The starting design is a nanobody (VHH) modelled against FabG, a 3-oxoacyl-(acyl-carrier-protein) reductase from Thermodesulfobacteriota. It sits with CDR3 making most of the contacts and CDR1 and CDR2 at the flanks. Every structure and outcome here comes from computation, with nothing measured.

Target: MQFAGKAAIVTGGAKGLGKSFAAALAGRGCAVLIADVDGSELAKTRQEIVAAGGTCMCGKVDVTRSADTAAMVEQVLAAYGRLDILINNAGGSMGVPKVPVDEILEEDWDRVVNLNLKGTFLCTKAAVPVMKKQKSGKIVNLSSITARIGGELTPVQYVCSKGAISTLTRHVAQELGPFGINVNAIAPGITLTQRLEGMWTQRKTEEERNTYLARIPLGRLGTVDEITKAVVFLCSSDADYITGITLDVNGGMFSV

Starting binder: QVQLQESGGGLVQAGGSLRLSCAASGRTAIFAVMGWFRQAPGKEREFVAAVIWSGGSTYNADSVKGRFTISRDNAKNTVSLQMNSLKPEDTAVYYCAAMANLDDNGNEFHYWGQGTQVTVSS

Predicted structure:
């Protein structure tokens, strides 16, 4: 098993991309803690992973609270004895719509920036002392294609927080390299979750589908599984010489 | 703040029709997706239909395909559900829902209406 004897934390692990990351690691022998604020979704996802033969436990964690992130790491150490992988997946726009910059409510700014940027920072802060003692670790952060090119309906504070995560990734990777710790980010394009996949594939006209897809050289949206494979790669020993990057996974819609 | 308000529910005989409407009020945000869900007593909430802001693409659940038509007026920020050939199994509370954008990790419907009852008698 590729991750046998390894322990991981996946934040935002109750559903969506985080659930897929947790399931993929657990299916490859990793002992996983899924962290989220939604206790009922955590329980469902844990049950699915365990039923598939994986090792998984839950932590009800608000990543914007330092006590919660510290307790999360202590829980992994108590149960699994080590921490090898941190996936900072918790994030999102929290339903905040895009509005003109001069109309952004400070409350909406603060909560989106705190969830995405502060949450990534606090989880990293909690995990790093353990990884330093081990002289090994893999941290994978979630940026976004919108940090590169924006988005028509993307809130400015979301874009800013995802861009800042790419910068945090580069800087922290430089600091932690001497300790054998890799720090990388992934910047997904628009990714079809199971719910949205049905809506996109049932579009009524080829012209409607082709208008958006013409911006993507591979001619299609990426899948949750395709994003997951990239994250798993960055968590693996195959990525031991890769640190400080933001990997763009977007079908060629944006390239550096 | 944004509120979603449904209207148009009621009692109808099998084979009949109803038109549900949903209006967004408050901030004038454009939603990436608007749609309808329903929940029958003792069952989980299930997807019914959705329309995407960009391009106007629509999607219906298999159980209502050919009978329900979703439409959207972007200028008024409203969504409607035309329900034809209604069956007793369509009896449920129908909820309007909206997703602000497609580019975050969760792709969740963050805005929900209070629901409107549809009862189809045999």

Numbering runs sequentially along each chain, with no antibody scheme. The binder's CDR3 lies along the target's Gly92 to Pro97 loop and reaches Thr154, Tyr158 and Leu196, while binder Glu108 forms a salt bridge with target Lys15. CDR1 touches target Pro97 and Leu153, and CDR2 meets target Met199, Gln202 and Arg203. Edits always refer to the binder.

Met99Gly/Asn101Asp in the binder is predicted to weaken binding greatly. In CDR3, Met99 packs against target Leu196, and Asn101 hydrogen bonds to target Ser93 and touches Leu153. The variant has no reliable placement. Glycine removes the packing side chain and aspartate cannot donate a side-chain hydrogen bond, so either could be responsible.

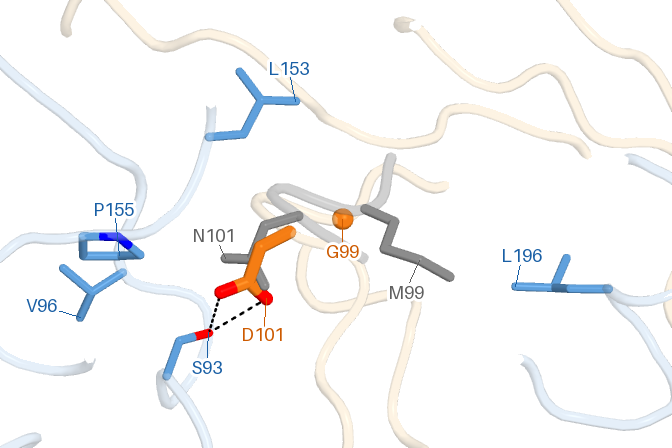
Asn101Asp/Met99Gly near target Ser93, Leu153 and Leu196, with old side chains gray, new ones orange and target residues blue. Throughout, dashed lines are the polar contacts of just the one model drawn; some don't hold up in repeat predictions, and the text doesn't count them.

Against the starting design, Ala100Val/Asp103Gln is predicted to bind about equally well. Valine adds target Val96 to alanine's contacts with Gly95 and Pro97. Gln103 keeps the backbone hydrogen bond to target Tyr158 and reaches Ile190, but gives up the bond to Thr154. Gains and losses seem to cancel, and neither edit is kept.

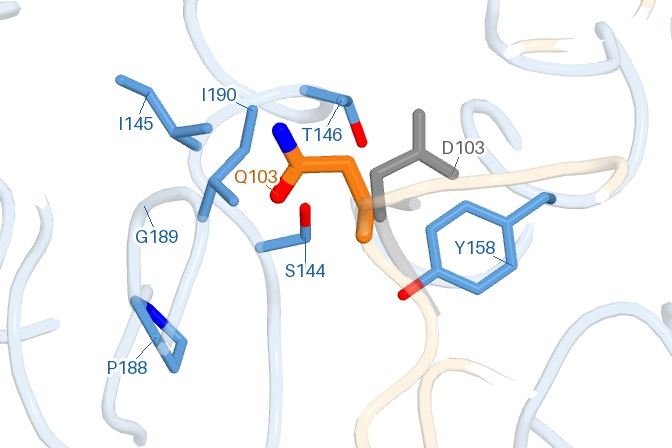
Asp103Gln among target Thr146, Tyr158 and Ile190.

Predicted binding with Ala32Arg/Leu102Gly worsens sharply. Ala32 in CDR1 only grazes target Leu153, and Leu102 in CDR3 brushes target Ile190, Leu196 and Trp200. The model cannot place the variant with confidence. Such light contacts explain little, though arginine may crowd its surroundings and glycine may loosen the loop.

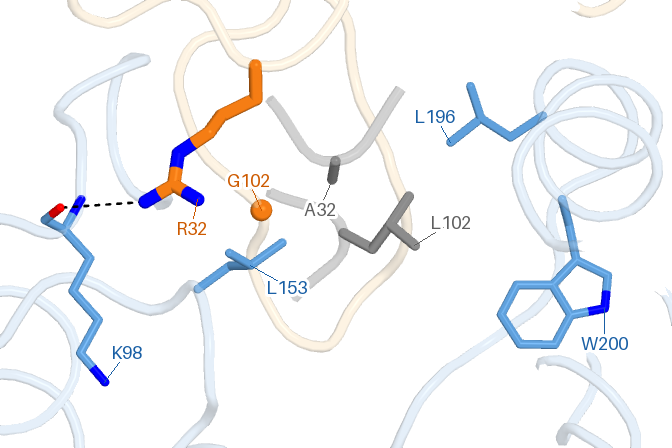
Leu102Gly/Ala32Arg with target Leu153, Leu196 and Trp200.

Modelled engagement of the target by the Gly55His/Thr58Ser variant stays about the same. In CDR2, histidine reaches target Tyr212 where glycine has no stable contact, and serine loses threonine's faint touch on target Gln202 and Lys204. Both positions look peripheral, and the starting design remains the best design so far.

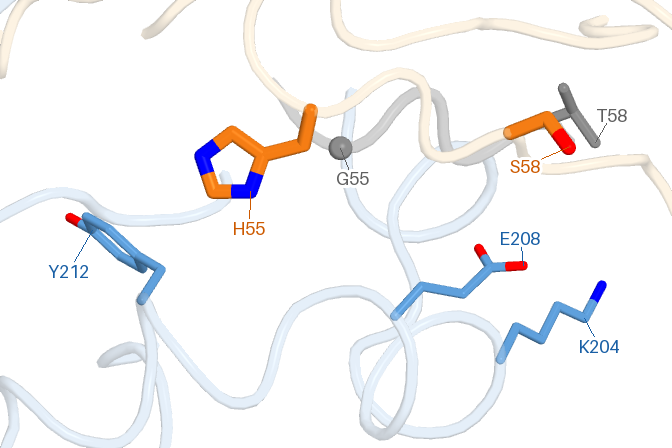
Gly55His/Thr58Ser near target Lys204, Glu208 and Tyr212.

Ala32Leu/Ser57His/Asn107Val is expected to weaken binding. Ala32 sits at the fringe of target Leu153, Ser57 rests against target Arg203, and Asn107 lies on target Thr193 and Leu196. Two small side chains become bulky and a polar one becomes nonpolar, but with no dependable pose the cause cannot be located.

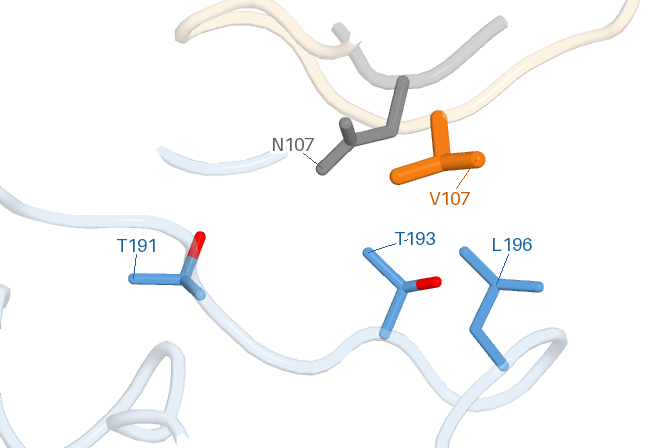
Asn107Val beside target Thr191, Thr193 and Leu196.

Compared with the best design so far, Leu102Pro/Asp104Gly makes a poorer predicted binder, and its position on the target is uncertain. Leu102 makes only glancing contacts, but Asp104 hydrogen bonds to both the backbone and side chain of target Ser93 and packs against Gly92 and Tyr158. Losing that carboxylate is a plausible cost, although proline also restricts the loop's backbone.

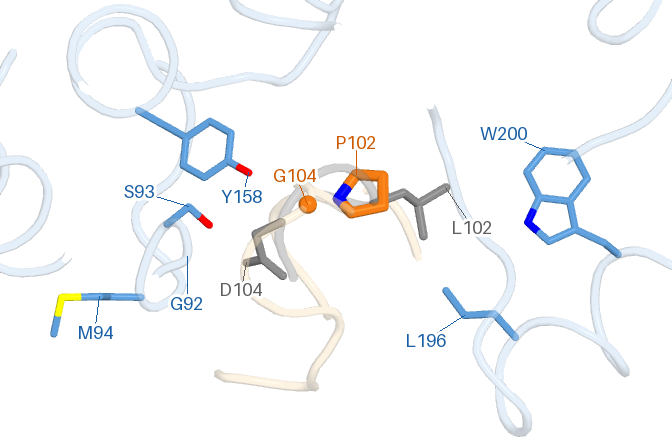
Asp104Gly/Leu102Pro laid onto the earlier design's pose, with target Gly92, Ser93, Tyr158 and Trp200.

Computed binding with Gly55Ser/His110Ser worsens. Gly55 makes no lasting contact, whereas His110 in CDR3 lies against target Met94 and Gly95. The variant does not dock convincingly. Since position 55 takes histidine in another pairing without evident harm, I suspect the loss of the ring at 110, but neither edit is tested alone.

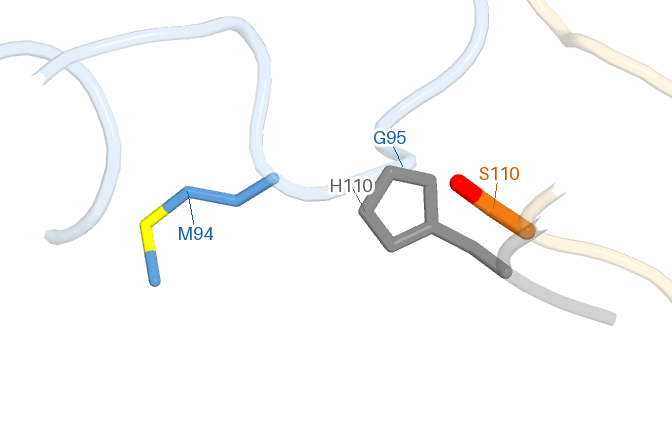
His110Ser next to target Met94 and Gly95.

Predicted engagement by the Ile30Arg/Ser57Asn/Tyr59Glu variant strengthens. Arg30 keeps isoleucine's packing on target Leu153 and adds a salt bridge to Glu152. Asn57 leaves target Arg203 to hydrogen bond with the Met199 backbone. Glu59 still packs on target Met199, adds Gly198, and hydrogen bonds to Gln202 where tyrosine only touches it. Adding polar bonds while retaining packing probably helps, and all three edits carry forward.

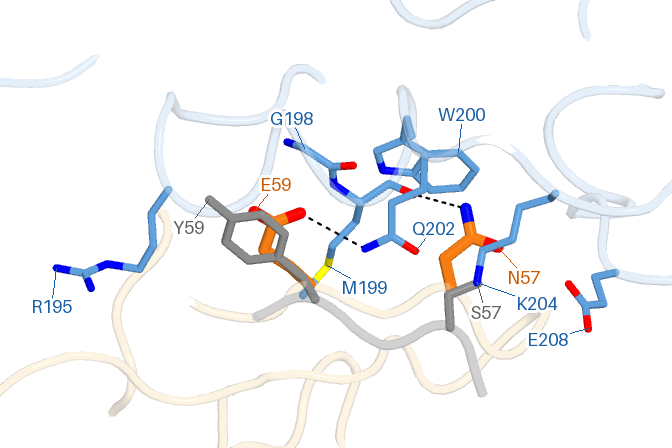
Tyr59Glu/Ser57Asn with target Gly198, Met199, Gln202 and Lys204.

Arg30Lys/Tyr111Phe is predicted to leave binding much as it is. Lysine reproduces arginine's contacts with target Glu152 and Leu153. Phe111 still rests on target Gly95 but lacks tyrosine's hydrogen bond to its backbone. Either positive side chain appears to serve at 30, and the hydroxyl at 111 looks dispensable here. The best design so far is unchanged.

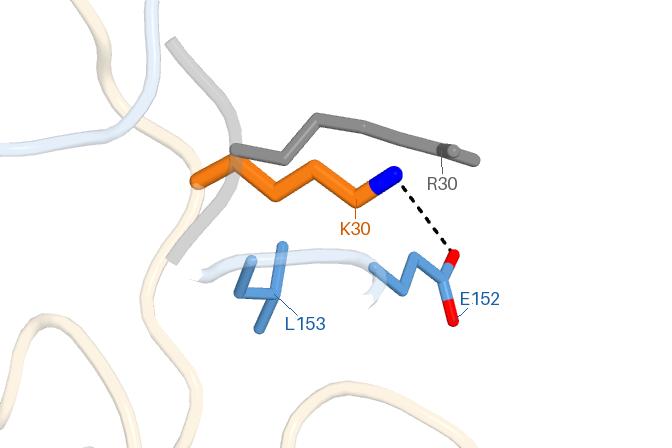
Arg30Lys beside target Glu152 and Leu153.

Against the best design so far, Asn57Ile/Asn107Asp is predicted to make a better binder. Ile57 trades the hydrogen bond to target Met199 for packing on Trp200, Asn210 and Leu213, a largely hydrophobic patch that suits it. Position 107 goes from packing on target Thr193 and Leu196 to touching Leu192 and hydrogen bonding with Thr193 and Gln194. Either change could supply the gain, and both are kept.

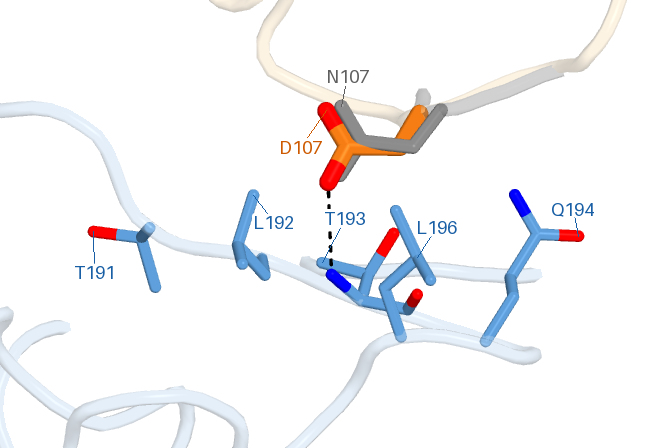
Asn107Asp with target Leu192, Thr193, Gln194 and Leu196.

Modelled binding with Arg27Asn/Leu102Ile worsens greatly, and no trustworthy complex emerges. At this stage Arg27 in CDR1 only skims the target around Leu105 and Asp108, while Leu102 packs against target Ile190 and Leu192. Asparagine removes a positive charge near an acidic patch, and isoleucine's branch close to the backbone may fit the loop poorly. The contacts alone do not explain so large a drop.

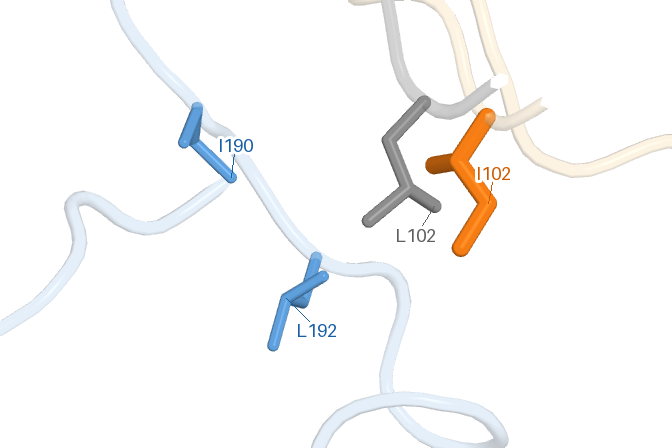
Leu102Ile against target Ile190 and Leu192.

Computed engagement by the Met99Glu/Asp103Tyr variant becomes far stronger, and the pose shifts. Position 99 exchanges packing on target Leu196 for a salt bridge with Arg195. Tyr103 loses aspartate's hydrogen bond to target Thr154, keeps the backbone bond to Tyr158, and packs against Ile145, Thr146, Gly151 and Ile190. A matched charge and a ring filling a fairly nonpolar recess are both plausible gains, and cannot be separated. The pair carries forward, even though binder Arg30 loses its salt bridge to target Glu152 and binder Asn101 its bond to target Ser93.

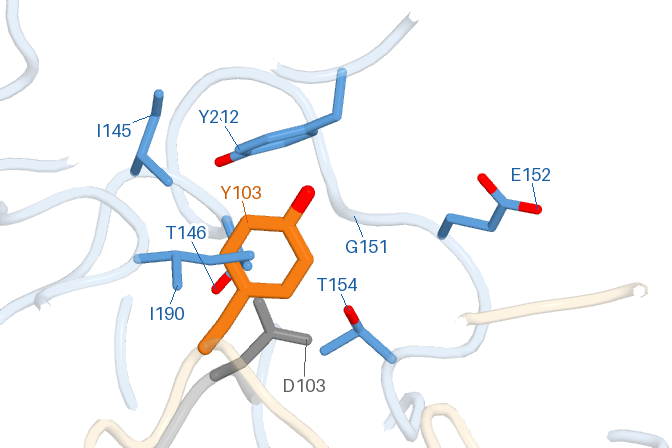
Asp103Tyr among target Ile145, Thr146, Gly151, Thr154 and Ile190.

Ser54Asn/Gly106Ser is predicted to weaken binding severely. The edited positions do not reveal why: Asn54 grazes target Glu152 as serine does, and Ser106 retains glycine's backbone hydrogen bonds to target Thr193 and Arg195. Elsewhere, binder Trp53 loses its packing and hydrogen bond with target Glu152, and binder Phe47 leaves target Gly198, so the damage may be indirect.

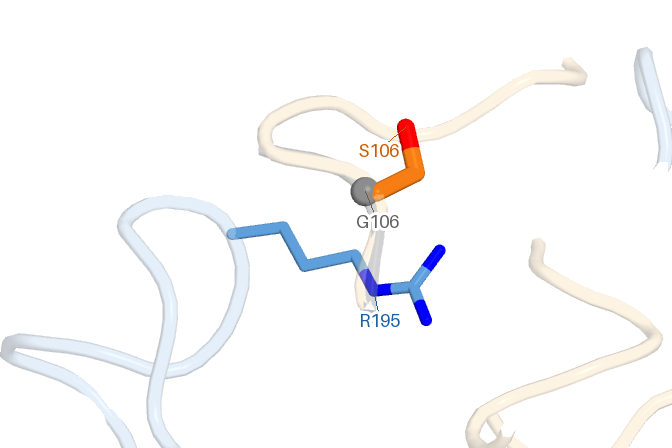
Gly106Ser beside target Arg195.

Next to the best design so far, Ser54Glu/Tyr103Ala is expected to be a far poorer binder. Glu54 reaches target Tyr212 but puts a negative charge close to Glu152. Ala103 touches only target Tyr158, giving up the ring's packing and the backbone hydrogen bond. The pose moves, and although binder Arg30 regains its salt bridge, repulsion and an emptied recess probably outweigh it.

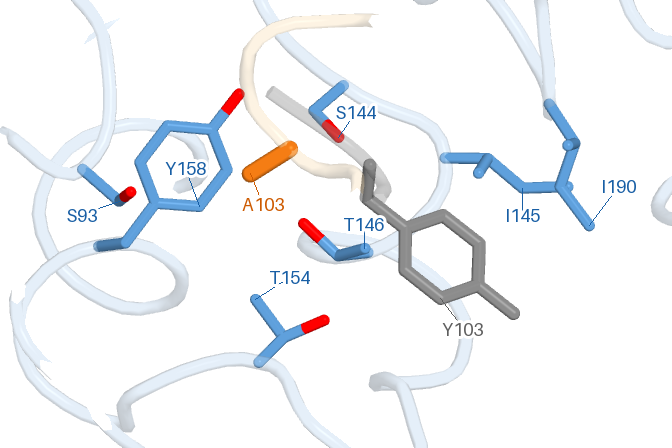
Tyr103Ala with target Ile145, Thr146, Tyr158 and Ile190.

Predicted binding with Ala29Pro/Tyr103Trp falls steeply, leaving no clear pose. Ala29 packs on target Pro97, and proline could distort CDR1 there. Tryptophan may also be too large for the space tyrosine occupies between target Ile145 and Ile190.

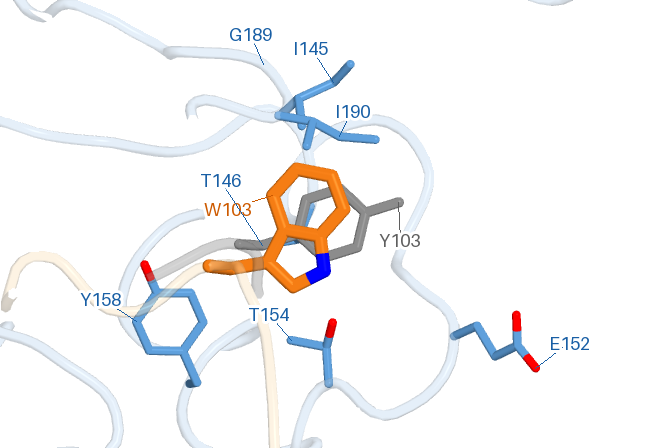
Tyr103Trp near target Ile145, Thr146, Tyr158 and Ile190.

Modelled engagement by the Tyr103Phe/Gly106Ala variant weakens greatly, and its placement is unreliable. Phenylalanine removes only a hydroxyl, and Tyr103's hydrogen bond to target Tyr158 uses its backbone, so the contacts offer no obvious reason there. Alanine adds a methyl where Gly106 bonds to target Thr193 and Arg195. Together with the serine variant, this hints that the loop needs glycine's small size or flexibility.

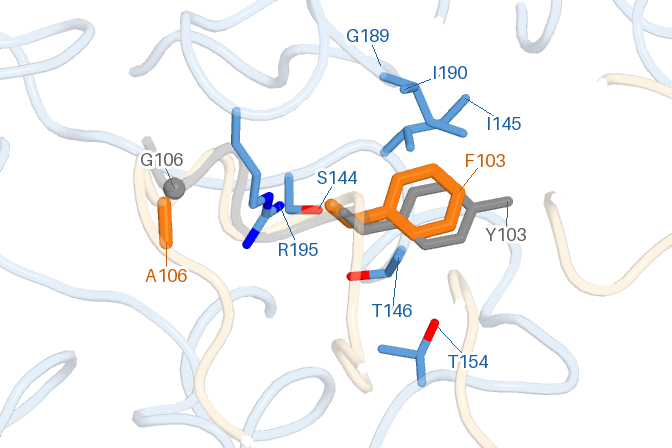
Tyr103Phe/Gly106Ala with target Ile145, Thr146, Ile190 and Arg195.

Tyr103Phe/Asn105Arg is also predicted to weaken binding greatly. Asn105 hydrogen bonds to the backbone of target Gly189 and Thr191 and to the Thr191 side chain, and packs on Ile190. A long, charged arginine is unlikely to reproduce that fit, and the model settles on no pose. Phenylalanine fares badly in both pairings, but each partner edit could account for the loss.

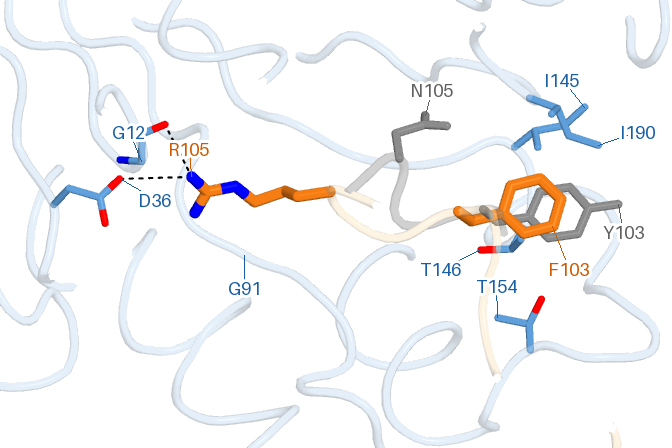
Tyr103Phe/Asn105Arg with target Gly12, Asp36, Ile145 and Ile190.

The best design overall carries Ile30Arg/Ser57Ile/Tyr59Glu/Met99Glu/Asp103Tyr/Asn107Asp. It is predicted to bind far better than the starting design, with a confidently modelled interface.

Final binder: QVQLQESGGGLVQAGGSLRLSCAASGRTARFAVMGWFRQAPGKEREFVAAVIWSGGITENADSVKGRFTISRDNAKNTVSLQMNSLKPEDTAVYYCAAEANLYDNGDEFHYWGQGTQVTVSS

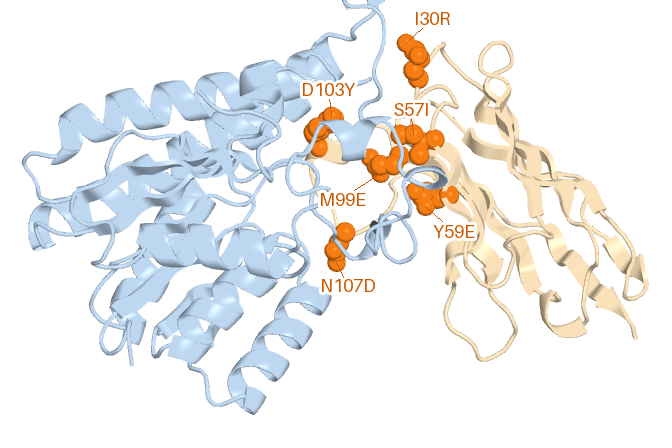
The whole final complex, with the target pale blue, the binder pale orange and the side chains that differ from the start as orange spheres.

For this target, the predictions favor a CDR3 that combines acidic side chains, close hydrogen bonding and one well-fitted ring. Binder Glu99 and Asp104 pair with target Arg195, and binder Glu108 with target Lys15. Binder Tyr103 sits among target Ile145, Thr146 and Ile190, with binder Leu102 alongside on target Ile190 and Trp200. The binder's short Asn105, Gly106 and Asp107 bond along the target's Gly189 to Arg195 stretch, and the rings of binder His110 and Tyr111 cover target Gly95.

On the flanks, the models favor hydrophobic binder side chains at 47, 52, 53 and 57 around target Met199, Trp200 and Asn210. They also favor glutamate at binder 59 facing target Lys204, arginine at binder 27 facing target Asp108, and a long basic side chain at binder 30 over target Leu153.

The predictions argue against stripping side chains from CDR3, replacing Leu102 or Tyr103 even with close relatives, enlarging binder positions 32, 105 or 106, introducing prolines into the contact loops, and placing an acid near target Glu152. Every edit is tested in combination, so these preferences for single positions remain inferences.